The target is a winged helix-turn-helix domain-containing protein from Haloferacaceae.

Target sequence: MDKAFLNPKTVQILISLTGGTSYANEISTTVDCTYSHTVRILQKLEENGLVEGEKEGRKKNYKLTDEGQERAEALVNFLEAGGENQS

Starting binder: SREDEITAILALTAVLYMREQGMSARTIRRNLKAYLKSQSRSVIIFFLELVLEQIPEEEEEGEGGEDFFSARDARSLILDRIEELEAQ

Folding the sequences together gives this model.
């Protein structure tokens, strides 16, 4: 079992990236997760084609792939299915 | 399929996220029931497999308490959905 994917922060990371690209350290701060755990989640998401990292100098800039965008939107719908107009 | 496996993994992760956000077991149950109606049989089966693996870990770690949506709760909803699909 790939427990890195089962972290609730995985959902937060996917949703946060709908707003644009980010580096792992910025994502780590946004979702309040350790850097190492964040990188582990991002690597798994990249392996599954949901995000892609582009090397920009010494850092990787992460963004959602088309599939990742679709799945992030589906997650938002799932989280809202039983509760309307959640913020 | 790989797409269905990813869908199931993300579904379980979303349940874990809803628990972390403090959603009630009733709300999580309602969201999950609605979600399962839109999913293929393949996704539902992958989801069940993941949930079954979680049950021993939850029980070993002593996770639970009042208003806790457990992996056993998820299993029940998934099995109910499978029975509905088999009756069609």
């Amino acid at each position: 079992m790939d427990k890195a994917f089962l972290n609730p922060k995985t959902v937060q990371i996917l949703i946060s990236l709908t707003g644009g690209t980010s580096y792992a350290n910025e994502i780590s701060t946004t979702v309040d997760c350790t850097y190492s755990h964040t990188v582990r989640i991002l690597q798994k998401l990249e392996e599954n084609g949901l995000v892609e990292g582009e090397k920009e100098g010494r850092k990787k800039n992460y963004k959602l792939t088309d599939e990742g965008q679709e799945r992030a939107e589906a997650l938002v719908n799932f989280l809202e299915a039983g509760g309307e107009n959640q913020s | 399929s790989r797409e269905d496996e990813i869908t199931a993994i993300l579904a379980l992760t979303a349940v874990l996220y809803m628990r972390e956000q403090g959603m009630s077991a009733r709300t999580i149950r309602r969201n999950l029931k609605a979600y399962l109606k839109s999913q293929s049989r393949s996704v539902i089966i992958f989801f069940l497999e993941l949930v079954l693996e979680q049950i021993p870990e939850e029980e070993e770690e002593g996770e639970g308490g009042e208003d806790f949506f457990s992996a056993r709760d998820a299993r029940s909803l998934i099995l109910d959905r499978i029975e509905e699909l088999e009756a069609q």

Every structure and every effect on binding described here comes from computation, not from experiment.

Round 1 makes the substitutions T13A/I44V/I82L in the binder and is predicted to be neutral. Thr13, in helix 1, hydrogen-bonds to the backbone of target Phe5 and rests against target Phe5, Leu6 and Val11. Alanine has no hydroxyl and keeps only the Leu6 contact, so the hydrogen bond appears dispensable. Binder positions 44 and 82 make no lasting target contact. The starting binder remains the parent, the design on which the next substitutions are made.

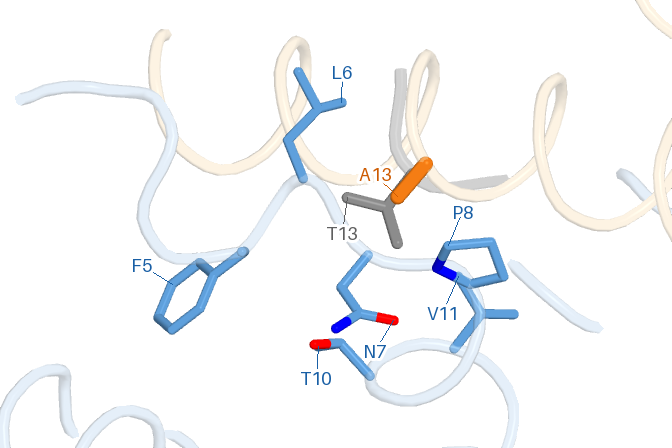
T13A beside target Phe5, Leu6 and Val11, with the old side chain in gray, the new one in orange and target residues in blue. Throughout, dashed lines are the polar contacts of just the one model drawn; a bond that most other predictions lack is treated as absent in the text.

Round 2, T13A/S42A/I45E/F46E, is predicted to stabilize the complex and becomes the parent. Binder Ala13 only grazes the target, and positions 42, 45 and 46 in helix 3 do not engage it before or after. Since T13A also featured in a neutral round, the helix 3 changes may be responsible, but the contacts do not explain the gain.

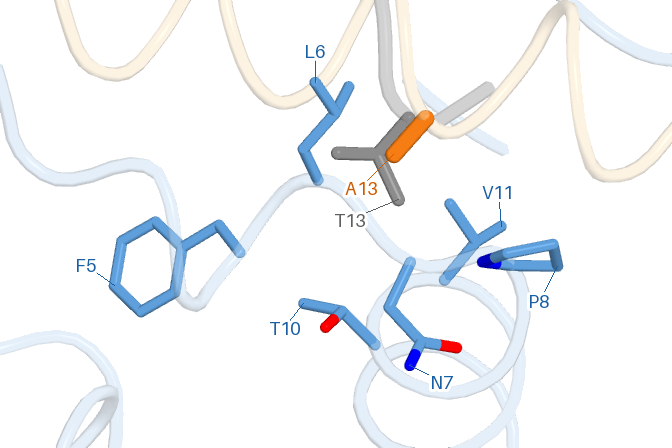
T13A with target Phe5, Leu6, Asn7, Pro8 and Val11.

In round 3, E20D/E53F is predicted to bind worse. The shorter Asp20 of the binder still reaches target Pro8, while position 53 finds no stable partner. Leaving a phenylalanine exposed might be costly, though no lost contact accounts for the result.

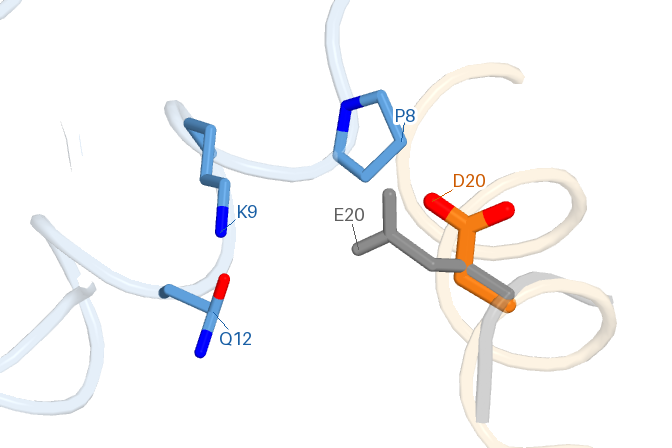
E20D near target Pro8, Lys9 and Gln12.

Round 4 tries L16K/N31R/L50F, which is predicted to be deleterious. Binder Asn31, in helix 2, lies against target Phe78 and hydrogen-bonds to the backbone of target Leu79 and Gly82. Arginine retains only the bond to Leu79. Binder positions 16 and 50 keep their partners, suggesting that the loss of the compact amide contributes.

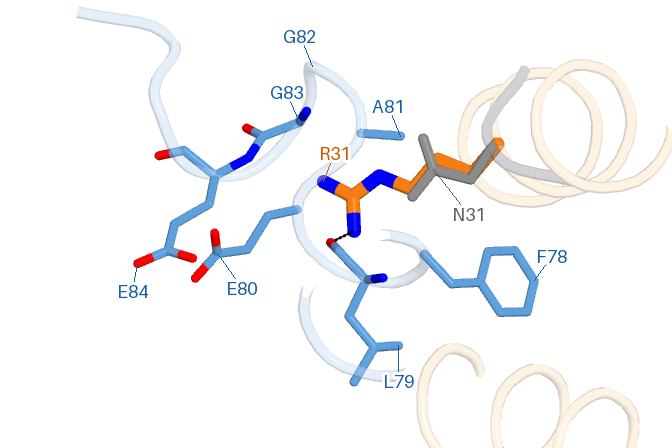
N31R with target Phe78, Leu79 and Gly82.

With A13M/A14F/E53Y, round 5 is predicted to destabilize the complex greatly. No reliable binding arrangement emerges. In the parent, Ala13 sits close to target Phe5 and Leu6, and Ala14 meets target Phe78, so larger side chains here plausibly hold helix 1 away from the target.

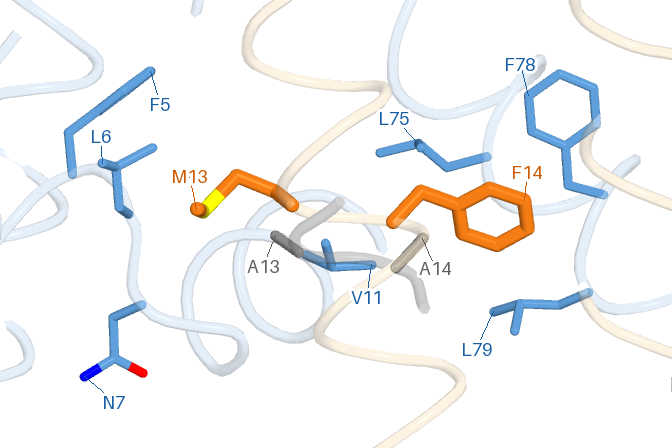
A13M and A14F among target Phe5, Leu6, Val11 and Phe78.

Round 6, I6L/I9A/A14V/E53D, is predicted to bind worse. Binder Leu6 exchanges target Asn48 for Leu50, and Ala9 gives up most of isoleucine's packing against the target's N-terminal residues. Binder Val14 adds contacts with target Val11, Leu75 and Leu79, a reminder that extra contacts at one position need not improve the whole design.

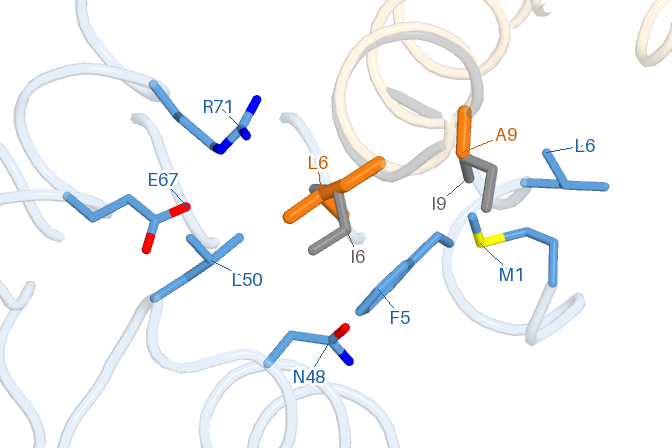
I6L and I9A with target Met1, Phe5, Leu6, Asn48 and Leu50.

The round 7 pair, A13L/Y35I, is predicted to be deleterious. Binder Leu13 reaches target Leu6 and Thr10, and Ile35 preserves the contact with target Phe78. However, binder Arg2 and Ile6 lose target Asn48, and binder Leu10 loses target Leu14, as though helix 1 shifts to make room.

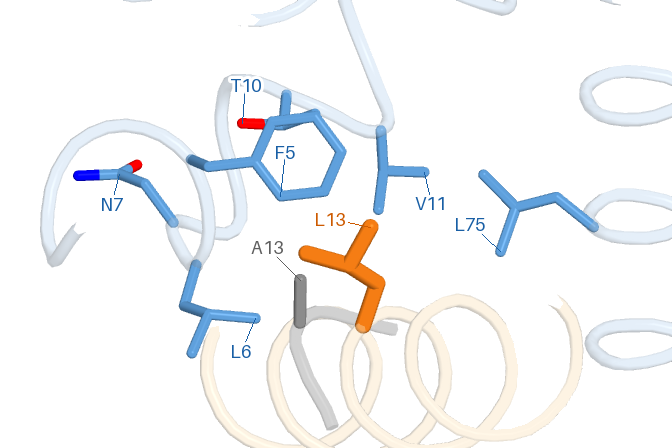
A13L beside target Leu6, Thr10 and Val11.

Round 8 introduces E5I/L10M and is predicted to destabilize the complex. Methionine at binder position 10 keeps target Leu14 but trades Arg71 for Phe5 and Thr10. Binder position 5 only brushes target Met1 either way. The flexible methionine may fit less snugly than leucine, or the isoleucine may be left exposed.

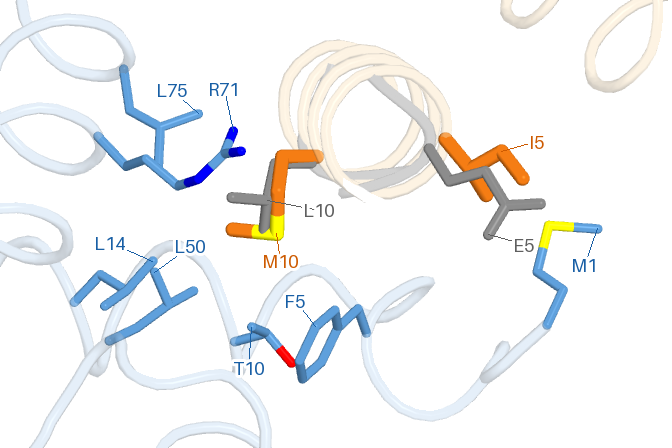
L10M and E5I with target Met1, Phe5, Thr10, Leu14 and Arg71.

In round 9, L12S/A13L/L16I/E53I is predicted to bind far worse. Binder positions 12 and 16 both let go of target Leu6, while Leu13 presses against the target from Phe5 through Pro8 and at Thr10. Crowding and lost hydrophobic packing are both possible causes.

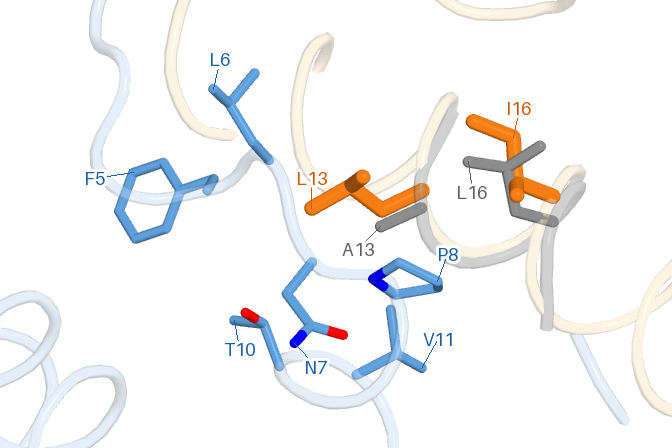
A13L and L16I along target Phe5, Leu6, Asn7 and Pro8.

Round 10 tries E3S/E63L, which is predicted to be beneficial and is carried forward. Binder Glu3 lies near target Glu67, bringing negative charges together. Serine removes that pairing, keeps the backbone hydrogen bond to target Arg71 and adds another hydrogen bond to it. This is the likelier source of the gain, since binder position 63 lies in a loop without lasting target contact, but neither substitution is tested alone.

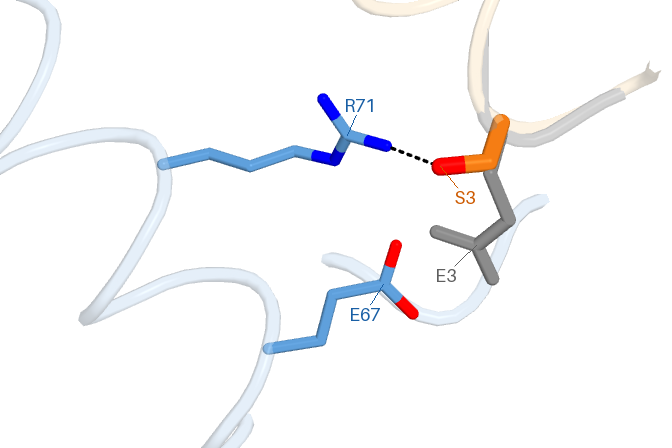
E3S next to target Glu67 and Arg71.

Round 11, Y17F/E20Y/N31G, is predicted to be strongly deleterious. Binder Phe17 and Tyr20 keep the partners of the residues they replace. Gly31 loses asparagine's hydrogen bonds to the backbone of target Phe78, Leu79 and Gly82, and glycine may also loosen helix 2. Position 31 is therefore the main suspect.

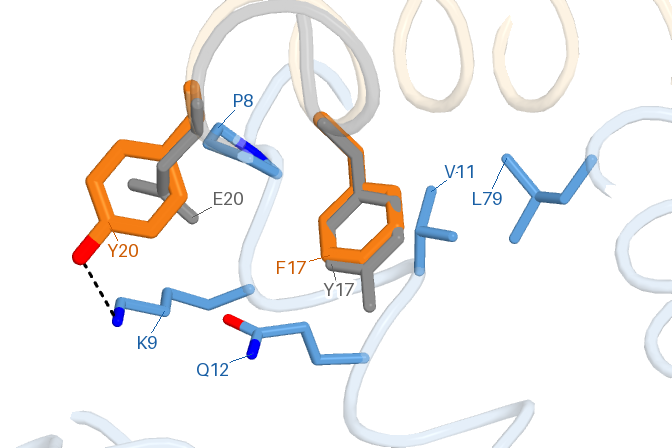
Y17F and E20Y with target Pro8, Val11, Gln12 and Leu79.

L10K/A11R, in round 12, is predicted to destabilize the complex severely. The binder can no longer be placed with confidence. The parent's Leu10 nestles against target Leu14 and Arg71, and its Ala11 lies near target Phe78. Positive charges would probably be poorly solvated in this largely hydrophobic patch, and Arg71 could repel them.

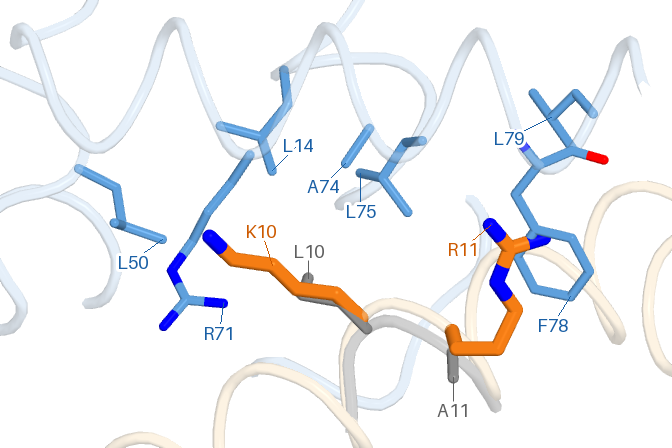
L10K and A11R laid onto the parent's pose, near target Leu14, Arg71 and Phe78.

Round 13 combines E5V/I6A/L16H/N31E and is predicted to bind far worse, again with no dependable model of the complex. Alanine would be too short to reproduce binder Ile6's packing against target Phe5, Asn48 and Arg71. At binder position 31, a charged glutamate cannot donate hydrogen bonds to backbone carbonyls as asparagine can. Either could contribute.

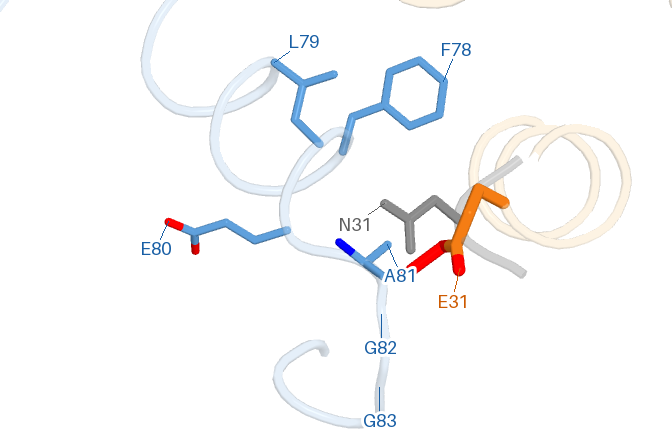
N31E beside target Phe78, Leu79 and Gly82.

In round 14, I55A/E60A is predicted to be deleterious. Neither of these helix 3 positions holds a target contact before or after, so the interface offers no explanation. An effect on the binder's own fold is possible.

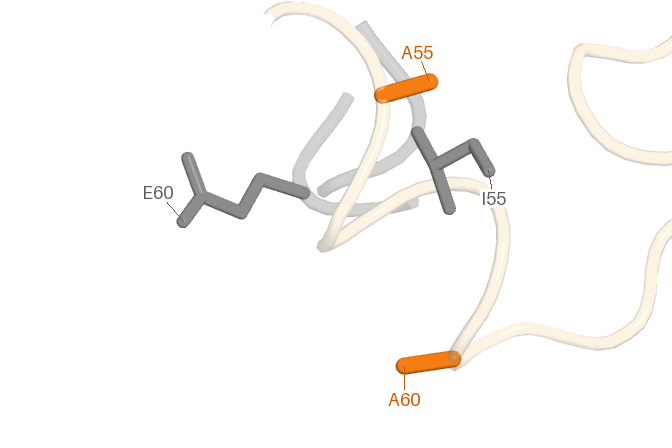
I55A and E60A, with no target residue close enough to be drawn.

Round 15, A11L/A13L/L16K/L32Y, is predicted to destabilize the complex greatly. Binder Leu11 and Tyr32 both meet target Phe78, and Leu13 reaches target Leu6 and Thr10. Meanwhile, binder positions 9, 12 and 16 lose target Leu6, and positions 16 and 17 lose their packing against target Pro8. The added bulk may pry helix 1 out of its seat.

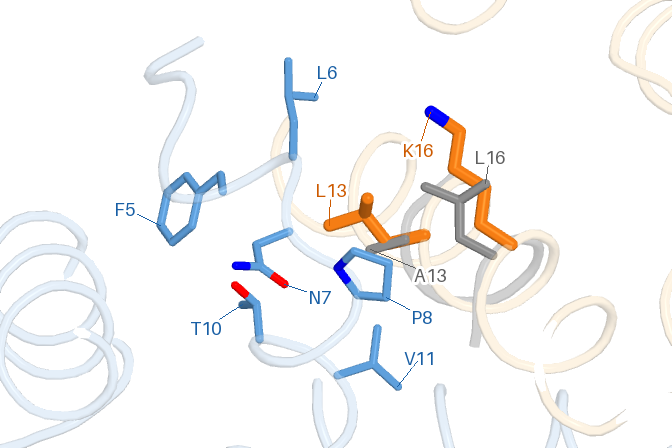
A13L and L16K with target Leu6, Pro8 and Thr10.

With I9A/Y17L/E57K, round 16 is predicted to bind better and supplies the new parent. Binder Ala9 contacts target Met1 as well as Phe5 and Leu6. Binder Leu17 keeps target Pro8, Val11 and Gln12 but releases Leu79, and position 57 loses a marginal contact with target Lys3. Nearby, binder Leu10 trades target Arg71 for Phe5 and Leu75, while Leu12 and Leu16 leave target Leu6. Smaller side chains may let helix 1 settle differently, although I9A also appeared in the unfavorable round 6 and cannot be credited alone.

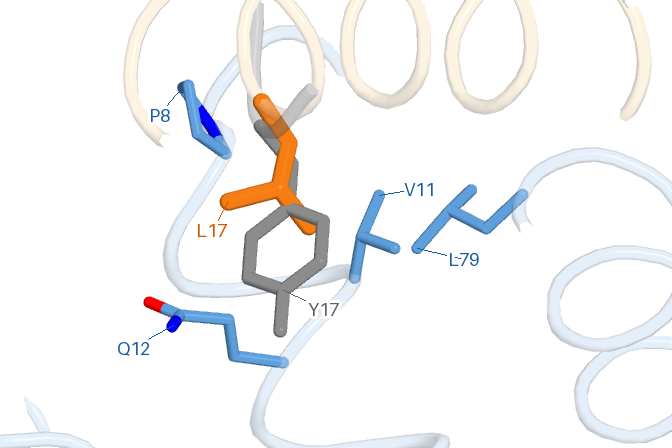
Y17L among target Pro8, Val11, Gln12 and Leu79.

Round 17 makes S3D/A13F/V15L/R30T, a set predicted to be strongly deleterious. Binder Asp3 forms a salt bridge with target Arg71 but restores a negative charge near target Glu67. Binder Phe13 lies across target Phe5 through Pro8, apparently displacing binder Ala9 and Leu10 from Phe5. Binder Leu15 keeps target Phe78, whereas Thr30 loses arginine's hydrogen bond to the backbone of target Gly82.

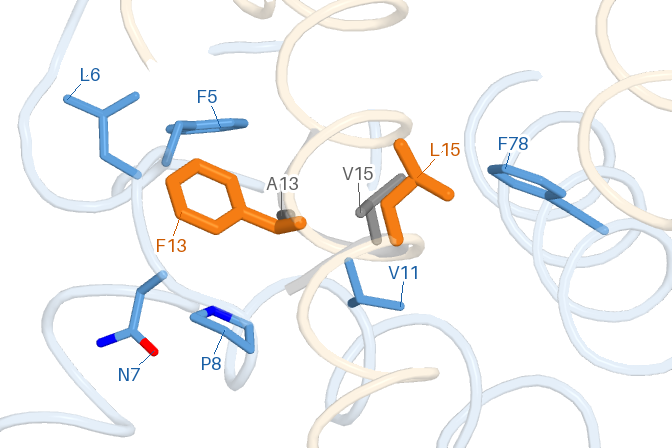
A13F and V15L with target Phe5, Leu6, Pro8 and Phe78.

In round 18, I6E/M23N/N31W is predicted to bind far worse. The binder adopts a different pose in which none of the substituted positions engages the target. Losing both the hydrophobic packing of Ile6 and the hydrogen bonds of Asn31 plausibly frees helices 1 and 2 together.

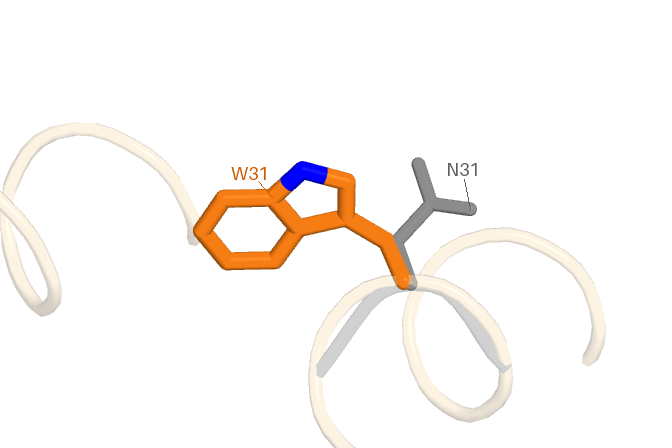
N31W with the parent laid onto the new pose, and no target residue close enough to be drawn.

The best design is that of round 16, which carries E3S/I9A/T13A/Y17L/S42A/I45E/F46E/E57K/E63L. It is predicted to bind far better than the starting binder, and its interface is modelled with confidence.

Final binder: SRSDEITAALALAAVLLMREQGMSARTIRRNLKAYLKSQSRAVIEEFLELVLEQIPKEEEEGLGGEDFFSARDARSLILDRIEELEAQ

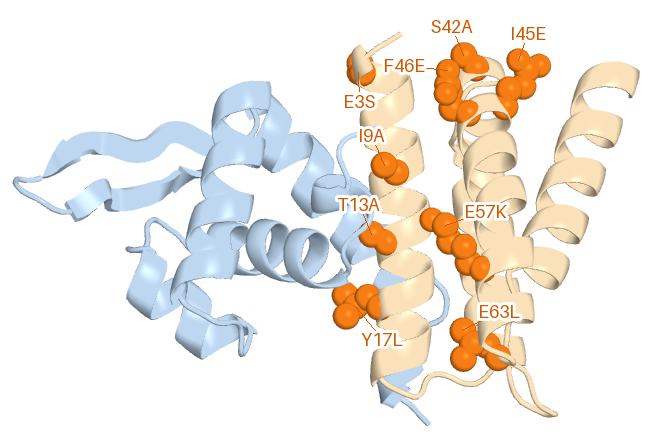
The final complex, with the target in pale blue, the binder in pale orange and side chains that differ from the start as orange spheres.

For this target, the predictions favor a binder whose helix 1 combines medium-sized hydrophobic side chains with small ones. Binder Ile6 and Leu10 cover target Phe5 and its surroundings, Leu17 meets target Pro8, Val11 and Gln12, and Met18 lies against target Phe78 and Leu79. Between them, alanines at positions 9, 13 and 14 seem to allow a close approach. Position 3 appears best served by a small, neutral polar residue that hydrogen-bonds to target Arg71 without repelling target Glu67.

On helix 2, the predictions favor keeping Arg30 and especially Asn31, which hydrogen-bond to the target backbone between Phe78 and Gly82, with binder Leu32 and Tyr35 against target Phe78. They disfavor replacing Asn31, putting methionine, leucine or phenylalanine at position 13, and introducing charges at positions 6, 10 or 11. Because every round changes several residues together, each of these preferences is an inference from combinations.